Designing a minibinder against a fungal IgE-binding protein

A proline, followed in its loop by two glycines, sits amid the site we are studying on a fungal IgE-binding protein. The binder is a 67-residue minibinder. All the structures and binding effects described here are predicted by computation, and none has been measured.

Target sequence: MQLTSLLTSAALAGLSIAAPAQKRDFSGPYTVIAHKPGFPFDGLEVQAAGEHFFLSPGGAPAYYCPTEVGSACPNTTDTVMVGSSMDTEVPGGQQMYTQIGGAIAFTQAHSASEYNYLEPGPSPNSNGHWLGFSGEGMTACPVASQPGTWQVYAEVAGFNQTGCACFKGKAKHWTGGVGAWQYV

Starting binder: MTEEQKEKKELLKELDEAMGKLTEEQFDKFLVFQFFKAGPMIRNASWSDWTNEMLKEAIADAKKAGQ

Here is the predicted structure of the unmutated complex.
């Protein structure tokens, strides 16, 4: 085998441009569980819906798979992430990012664009603590139109929501296969 | 910025424009075509991680999907 074959594979992935991190933070696909003892959302999984993230009892991800994908459609049950991306099969991927004001969002499959972009999305550190790009903690804010539902924010500069509760996002390794074709 | 990086920036803009012209049905067909064409190589890769040659092909495919 030639050395150029290995370099070609690494260059195709685009990994050759980014300086390697000193240590890997948290490798592989994961889900996020909210930890806030005494609050209604304690122990709930963070769920993707409407390009944002929520905590609600009995919550489930919003997802879609075209019928043409057939048996290759994942059997979606969870909101699965990898690094700062959603764990998906859809071409072009879905990246998490943080909006001005702190709302955590993910890209739509039909667009390369981020809306009201502030910074890259959250990821887990080596201890599985899910933090914003600049180390921001997580907070959950009530959704007035959906009692019992809380929207997930990073506590960025310019955060101005009221009624919120800070929480620890705990990354949990996922072993159930690809998360979805796409989250919606 | 290298010539390749300048080209990628323009290709990403062109791809976004071509995809934006598709109906939801055309877009689904376009994405399904990309998936079966190169699925394992592009899993979890953002459009910016695609090579310039792959982006050129995707642009042509998106334009065909809109016809």
């Amino acid at each position: 085998m030639q050395l150029t074959s290995l370099l070609t594979s690494a260059a195709l992935a685009g990994l050759s441009i980014a300086a390697p991190a000193q240590k890997r933070d948290f490798s592989g696909p994961y889900t996020v569980i909210a930890h806030k003892p005494g609050f209604p959302f304690d122990g709930l999984e963070v769920q993707a819906a409407g390009e944002h993230f929520f905590l609600s009892p009995g919550g489930a991800p919003a997802y879609y798979c075209p019928t043409e994908v057939g048996s290759a459609c994942p059997n979606t049950t969870d909101t699965v992430m990898v690094g700062s991306s959603m764990d998906t099969e859809v071409p072009g991927g879905q990246q998490m990012y943080t909006q001005i004001g702190g709302a955590i969002a993910f890209t739509q499959a039909h667009s390369a664009s981020e809306y009201n972009y502030l910074e890259p999305g959250p990821s887990p550190n080596s201890n599985g603590h899910w933090l914003g790009f600049s180390g921001e903690g997580m907070t959950a804010c009530p959704v007035a139109s959906q009692p019992g539902t809380w929207q997930v924010y990073a506590e960025v500069a310019g955060f101005n929501q009221t009624g919120c509760a800070c929480f620890k996002g705990k990354a949990k390794h996922w072993t159930g296969g690809v998360g979805a074709w796409q989250y919606v | 910025m290298t010539e390749e990086q300048k080209e990628k920036k323009e290709l990403l803009k062109e791809l976004d424009e071509a995809m934006g012209k598709l109906t939801e049905e055309q877009f689904d067909k376009f994405l399904v075509f990309q998936f079966f064409k190169a699925g394992p190589m592009i899993r979890n890769a953002s459009w910016s991680d695609w090579t310039n040659e792959m982006l050129k092909e995707a642009i042509a495919d998106a334009k065909k999907a809109g016809q």

That proline is the target's P91, and the binder surrounds it with side chains from its second helix and the following loop. We compare each variant with the working design, the best so far. Mutations are always in the binder, and the residues they are said to touch belong to the target.

1. Problem: N44->K and W47->N change the binder's loop. N44 hydrogen-bonds to D87 and the T88 backbone, while W47 rests against P91, G92 and A112. Where does this variant stand relative to the starting design in predicted binding? Solution: Far behind. No reliable bound arrangement emerges, so we cannot inspect new contacts. Losing the broad indole ring, the hydrogen bonds or both may be responsible. We keep the starting design.

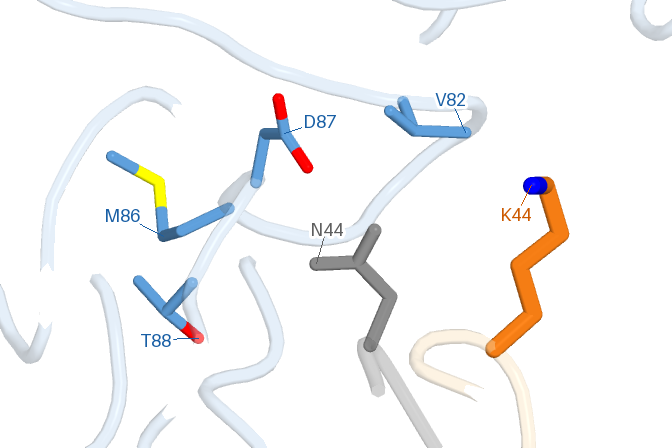
N44->K near target D87 and T88, with the old side chain gray, the new one orange and target residues blue. Throughout, dashed lines are the polar contacts of just the one model drawn; a bond that most other predictions lack is treated as absent in the text.

2. Problem: F36->K replaces a second-helix ring touching V69, and S46->A trims a loop residue lying against Q95. Is this variant predicted to be a weaker or stronger partner? Solution: Stronger, it appears. K36 only grazes E68, and A46 still meets Q95. A positive charge may suit this acidic edge, and the serine hydroxyl seems dispensable, but we cannot divide the credit. Both mutations enter the working design.

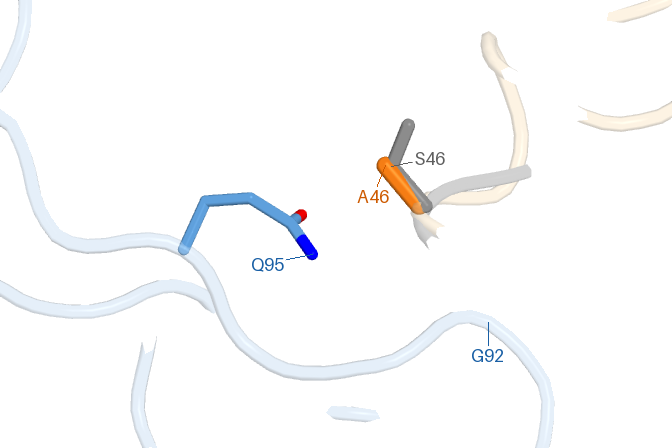
S46->A beside target G92 and Q95.

3. Problem: Next come F35->Y and I42->Y. F35, in the second helix, nestles among A72, E89, P91 and W181, and the loop's I42 touches P91. Does the pair strengthen or weaken the modelled complex? Solution: It weakens it. Y35 retains only P91 and W181, Y42 finds no lasting partner, and N44 loses its hydrogen bond to D87. The added hydroxyl may fit poorly in this largely nonpolar recess, though either tyrosine could be at fault. Neither stays.

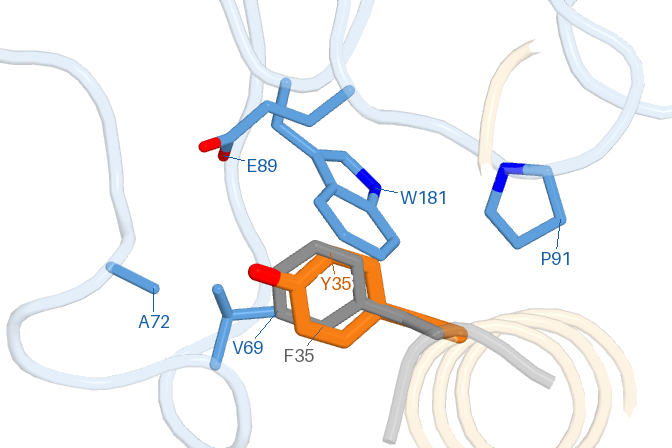
F35->Y among target V69, A72, E89, P91 and W181.

4. Problem: K29->R and L31->H both fall in the second helix, where K29 brushes E68 and L31 leans on P91. Might we expect poorer binding? Solution: Yes, much poorer binding is expected. R29 has no persistent contact, yet H31 reaches V90, P91, A109 and W181 and hydrogen-bonds to the P91 backbone. The extra contacts do not explain the result; burying a polar ring may cost more than it returns. The working design stands.

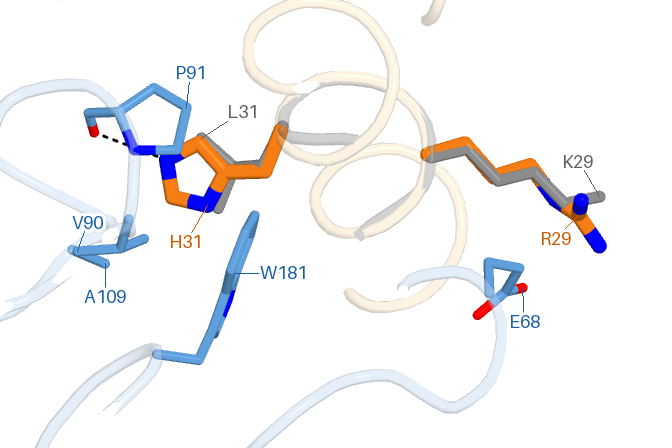
L31->H and K29->R with target E68, V90, P91, A109 and W181.

5. Problem: I42->W and W47->Q move a tryptophan along the binder's loop. I42 touches P91, and W47 covers P91 and G92. Should we consider this a predicted downgrade? Solution: Yes, a large one. W42 meets P91, G92 and H110, while Q47 hydrogen-bonds to the S111 backbone and touches A112. Binder F27 also loses A109. A ring elsewhere in the loop apparently cannot substitute for one at 47, and we drop both mutations.

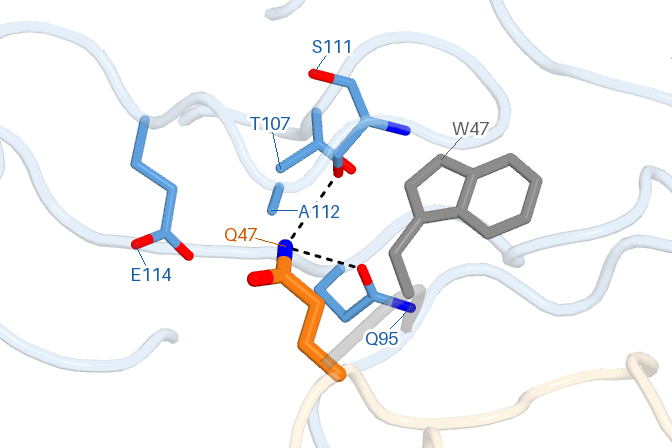
W47->Q near target Q95, S111 and A112, with the old binder superimposed on the new arrangement.

6. Problem: L31 in the helix and W50 in the loop both lie against P91. After L31->M and W50->I, how well does the binder bind? Solution: Far less well, the prediction says. M31 touches V90 and P91, but I50 has no stable contact, and binder I42 also leaves P91. Aromatic faces stack well against proline rings, so removing W50 is a plausible cause, although methionine may contribute. Neither is kept.

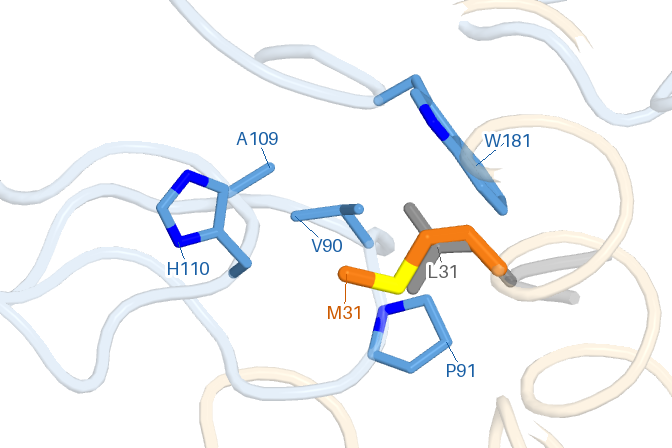
L31->M near target V90, P91 and A109.

7. Problem: L31->E places an acid where leucine meets P91, and K36->Q removes the charge that skims E68. Where does this variant stand in predicted binding? Solution: Behind the working design. E31 touches V90 and P91, while Q36 has no regular partner. A carboxylate probably pays for shedding water beside these nonpolar residues, and any attraction to E68 from position 36 is gone. We retain L31 and K36.

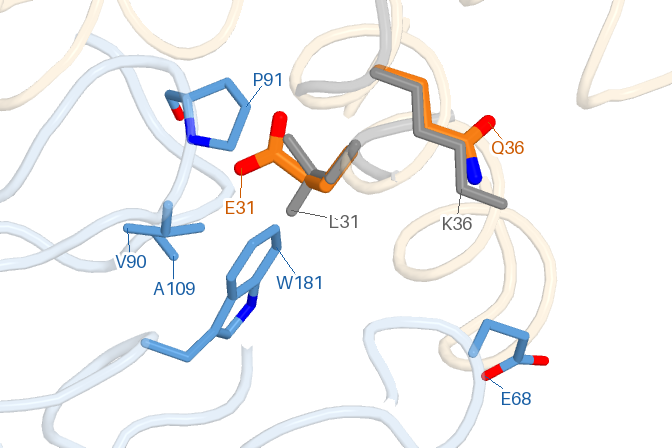
L31->E and K36->Q with target E68, V90 and P91.

8. Problem: F27->D and D28->F swap neighbors in the second helix. F27 rests on A109 and H110, while D28 touches and hydrogen-bonds to Y64. Is the variant predicted to be a weaker or stronger partner? Solution: Much weaker, it appears. No trustworthy complex is obtained. The swap presumably mismatches both sites, offering a charge where a ring fits and a ring where Y64 has a hydrogen-bond acceptor. We set it aside.

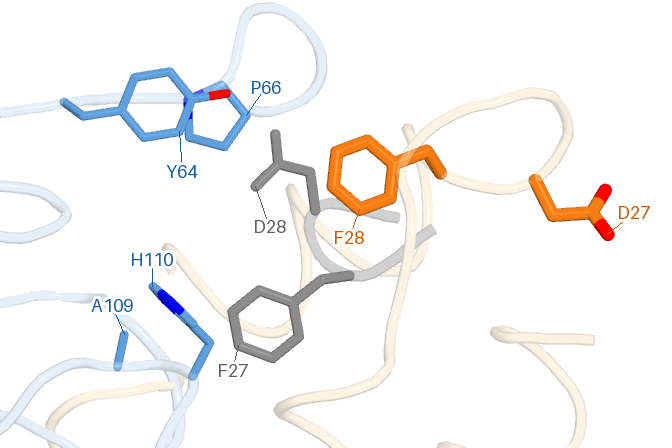
F27->D and D28->F near target Y64, A109 and H110, with the variant overlaid on the earlier design's arrangement.

9. Problem: D16->K reverses the charge of a first-helix residue that hydrogen-bonds to the A112 backbone. L31->I reshapes the side chain against P91. Do they strengthen or weaken the modelled complex? Solution: They strengthen it. K16 lies along A112, and I31 keeps the P91 contact. Lysine's long hydrocarbon stem may suit alanine, and isoleucine stays nonpolar while branching closer to the backbone. The contacts do not reveal which matters more. Both join the working design.

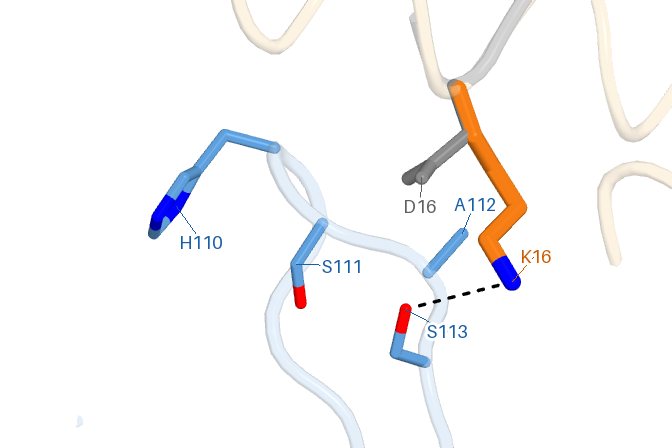
D16->K beside target H110, S111, A112 and S113.

10. Problem: I31->N puts an amide against P91, and A46->F enlarges the loop residue touching Q95. Might we expect poorer binding? Solution: Yes, the expected loss is large. N31 still meets P91, and F46 reaches both Q95 and T107, but binder K16 no longer nestles against A112, nor F35 against P91. Polarity at 31 is again suspect, and bulk at 46 may disturb the fit. We keep I31 and A46.

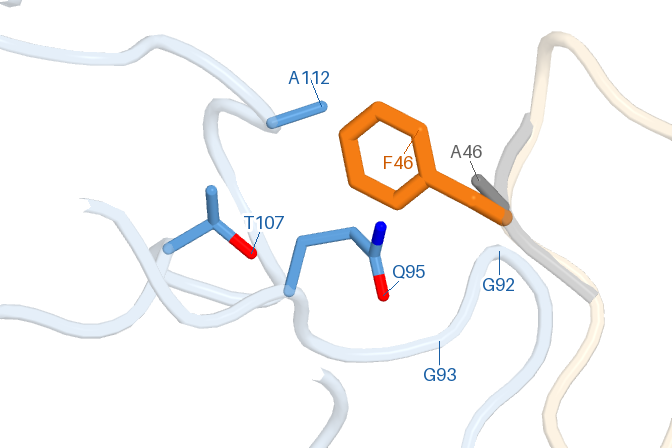
A46->F near target Q95, T107 and A112.

11. Problem: F35->W enlarges the ring among A72, E89, P91 and W181. A45->R replaces a loop alanine that only skims G92 and G93. Is this a predicted downgrade? Solution: No, an upgrade. W35 spans V69, A72, P91 and W181, and the backbones of R45 and binder R43 hydrogen-bond to that of G92. Binder V32 gains W181, although I42 leaves P91 and N44 exchanges D87 for E89. Fuller filling of the recess, a better seated loop or both may help. We carry both mutations forward.

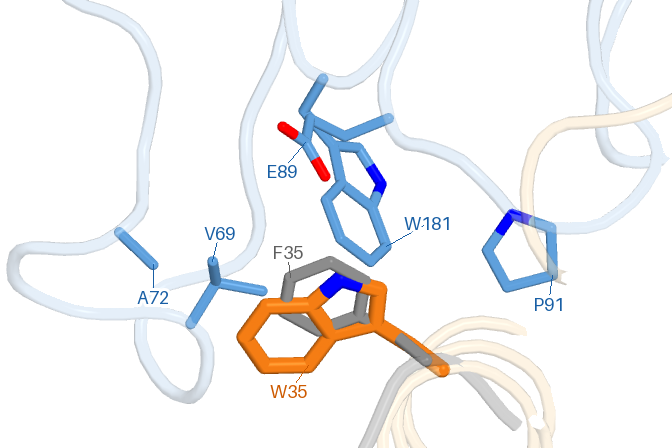
F35->W among target V69, A72, E89, P91 and W181.

12. Problem: L22, between the binder's helices, hydrogen-bonds to H110 through its backbone, and F27 sits against A109 and H110. After L22->S and F27->H, how well does the binder bind? Solution: Much less well than before, by prediction. S22 loses its hold, and H27 touches only H110. Binder M19 and E24 also lose hydrogen bonds to H110, as does K16 to A112. The two nonpolar side chains may hold this corner in shape, so we leave them in place.

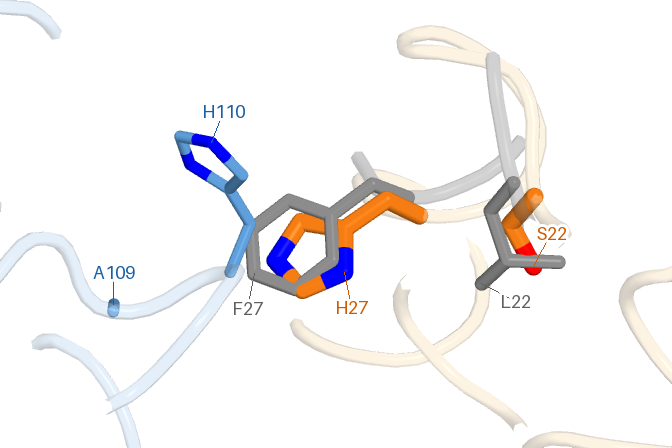
F27->H and L22->S beside target A109 and H110.

13. Problem: F27->Q replaces the ring against A109 and H110, while W35->F shrinks the one touching V69, A72, P91 and W181. Where does this variant stand in predicted binding? Solution: Far behind the working design. Q27 loses A109, F35 loses V69, and the backbone hydrogen bonds from binder M19 and L22 to H110 disappear. Since F35 serves in earlier working designs, Q27 is the likelier main cause. We adopt neither.

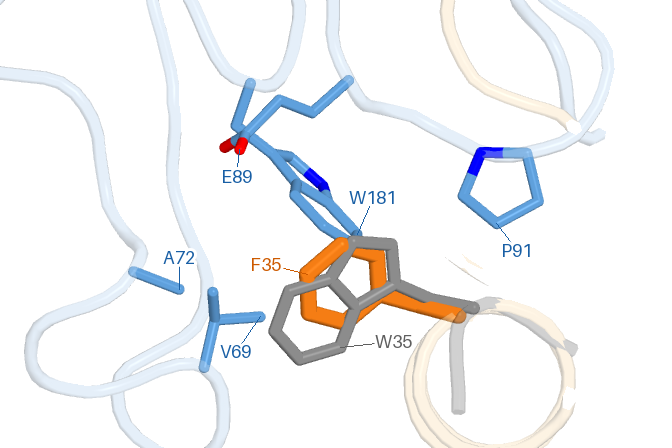
W35->F among target V69, A72, P91 and W181.

14. Problem: Now F27->Q, at the A109 and H110 contact, comes with Q34->M, at a second-helix residue touching P91. Is this variant predicted to be a weaker or stronger partner? Solution: Weaker by a wide margin, it appears. M34 keeps P91, but Q27 again misses A109, and binder M19, L22 and E24 lose their hydrogen bonds to H110. The repetition suggests that phenylalanine supports this network, though it is never changed alone. The working design is unaltered.

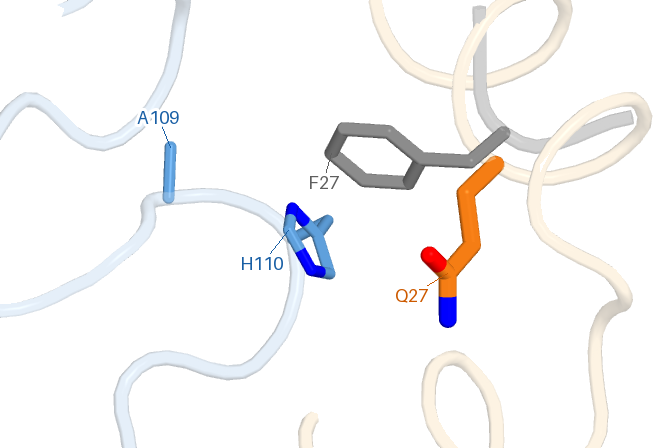
F27->Q beside target A109 and H110.

15. Problem: Consider K16->Y and W47->K. In the working design, K16 touches A112 and hydrogen-bonds to its backbone, and W47 covers P91 and G92. Do these mutations strengthen or weaken the modelled complex? Solution: They weaken it greatly. The binder shifts, both new side chains only graze the target, and the hydrogen bonds to H110 are lost. Binder D28 also comes close to the like-charged E68. Removing W47 is again a likely cause, and we discard the pair.

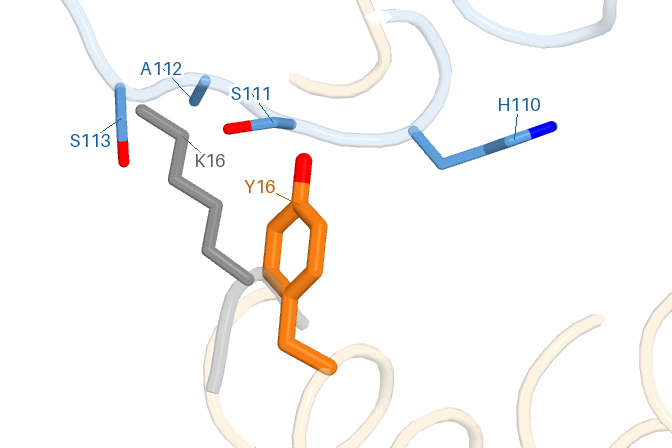
K16->Y near target H110, S111, A112 and S113.

16. Problem: L22->Y changes a loop residue whose backbone bonds to H110, and V32->Y enlarges a second-helix residue tucked against P66 and W181. Might we expect poorer binding? Solution: Yes, poorer binding is expected. Y22 preserves the backbone bond, but Y32 lies against E68 and V69 instead, and binder W35 loses V69. Binder W35 and R43 gain polar contacts with E89, apparently without compensating. Tyrosine may be too large for valine's niche. Neither mutation is retained.

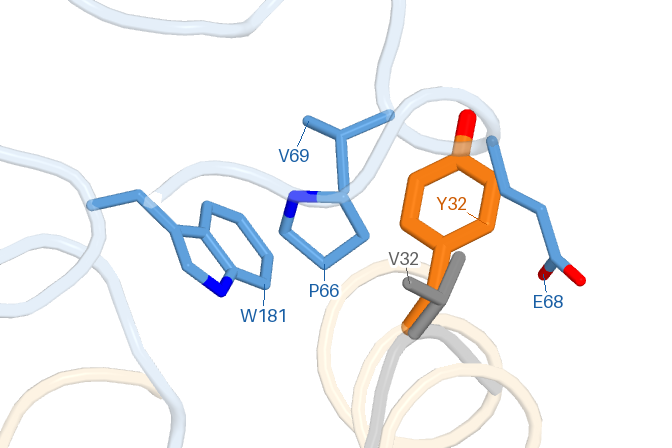
V32->Y among target P66, E68, V69 and W181.

The best design overall is variant 11, which carries D16->K, L31->I, F35->W, F36->K, A45->R and S46->A. It is predicted to bind far better than the starting design, and its interface is modelled with confidence.

Final binder: MTEEQKEKKELLKELKEAMGKLTEEQFDKFIVFQWKKAGPMIRNRAWSDWTNEMLKEAIADAKKAGQ

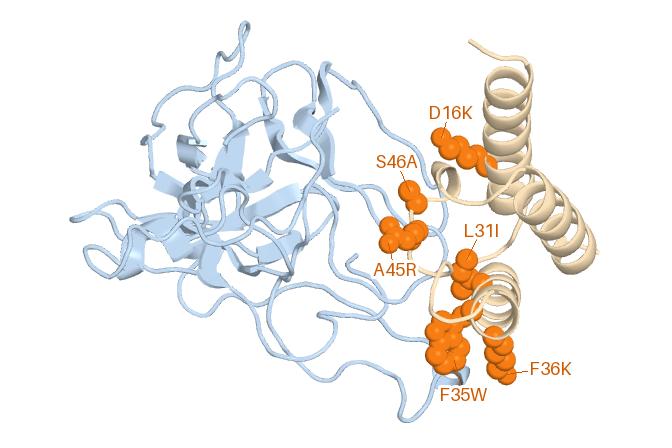
The final complex, with the target pale blue, the binder pale orange and side chains that differ from the start as orange spheres.

What does this target want? Because the mutations come in pairs, each preference is an inference. The predictions favor enclosing target P91 with binder I31, Q34, W35, W47 and W50: a branched nonpolar side chain at 31 and broad rings at 35, 47 and 50. W35 also reaches target V69, A72 and W181, beside a compact V32. At target A109 and H110, they favor phenylalanine at binder position 27, with hydrogen bonds to H110 from E24 and the backbones of M19 and L22.

Around the rim, the favored design offers K16 to target A112, D28 to Y64, N44 to T88, a small A46 to Q95, and the backbones of R43 and R45 to G92. It also keeps lysine at 36. The predictions argue against polar replacements at 27, 31 and 47, against giving up W50, and more tentatively against bulky rings at 32, 42 and 46 or tyrosine at 35. Extra contacts alone are a poor guide; the predictions favor side chains whose shape and polarity match the surface they cover.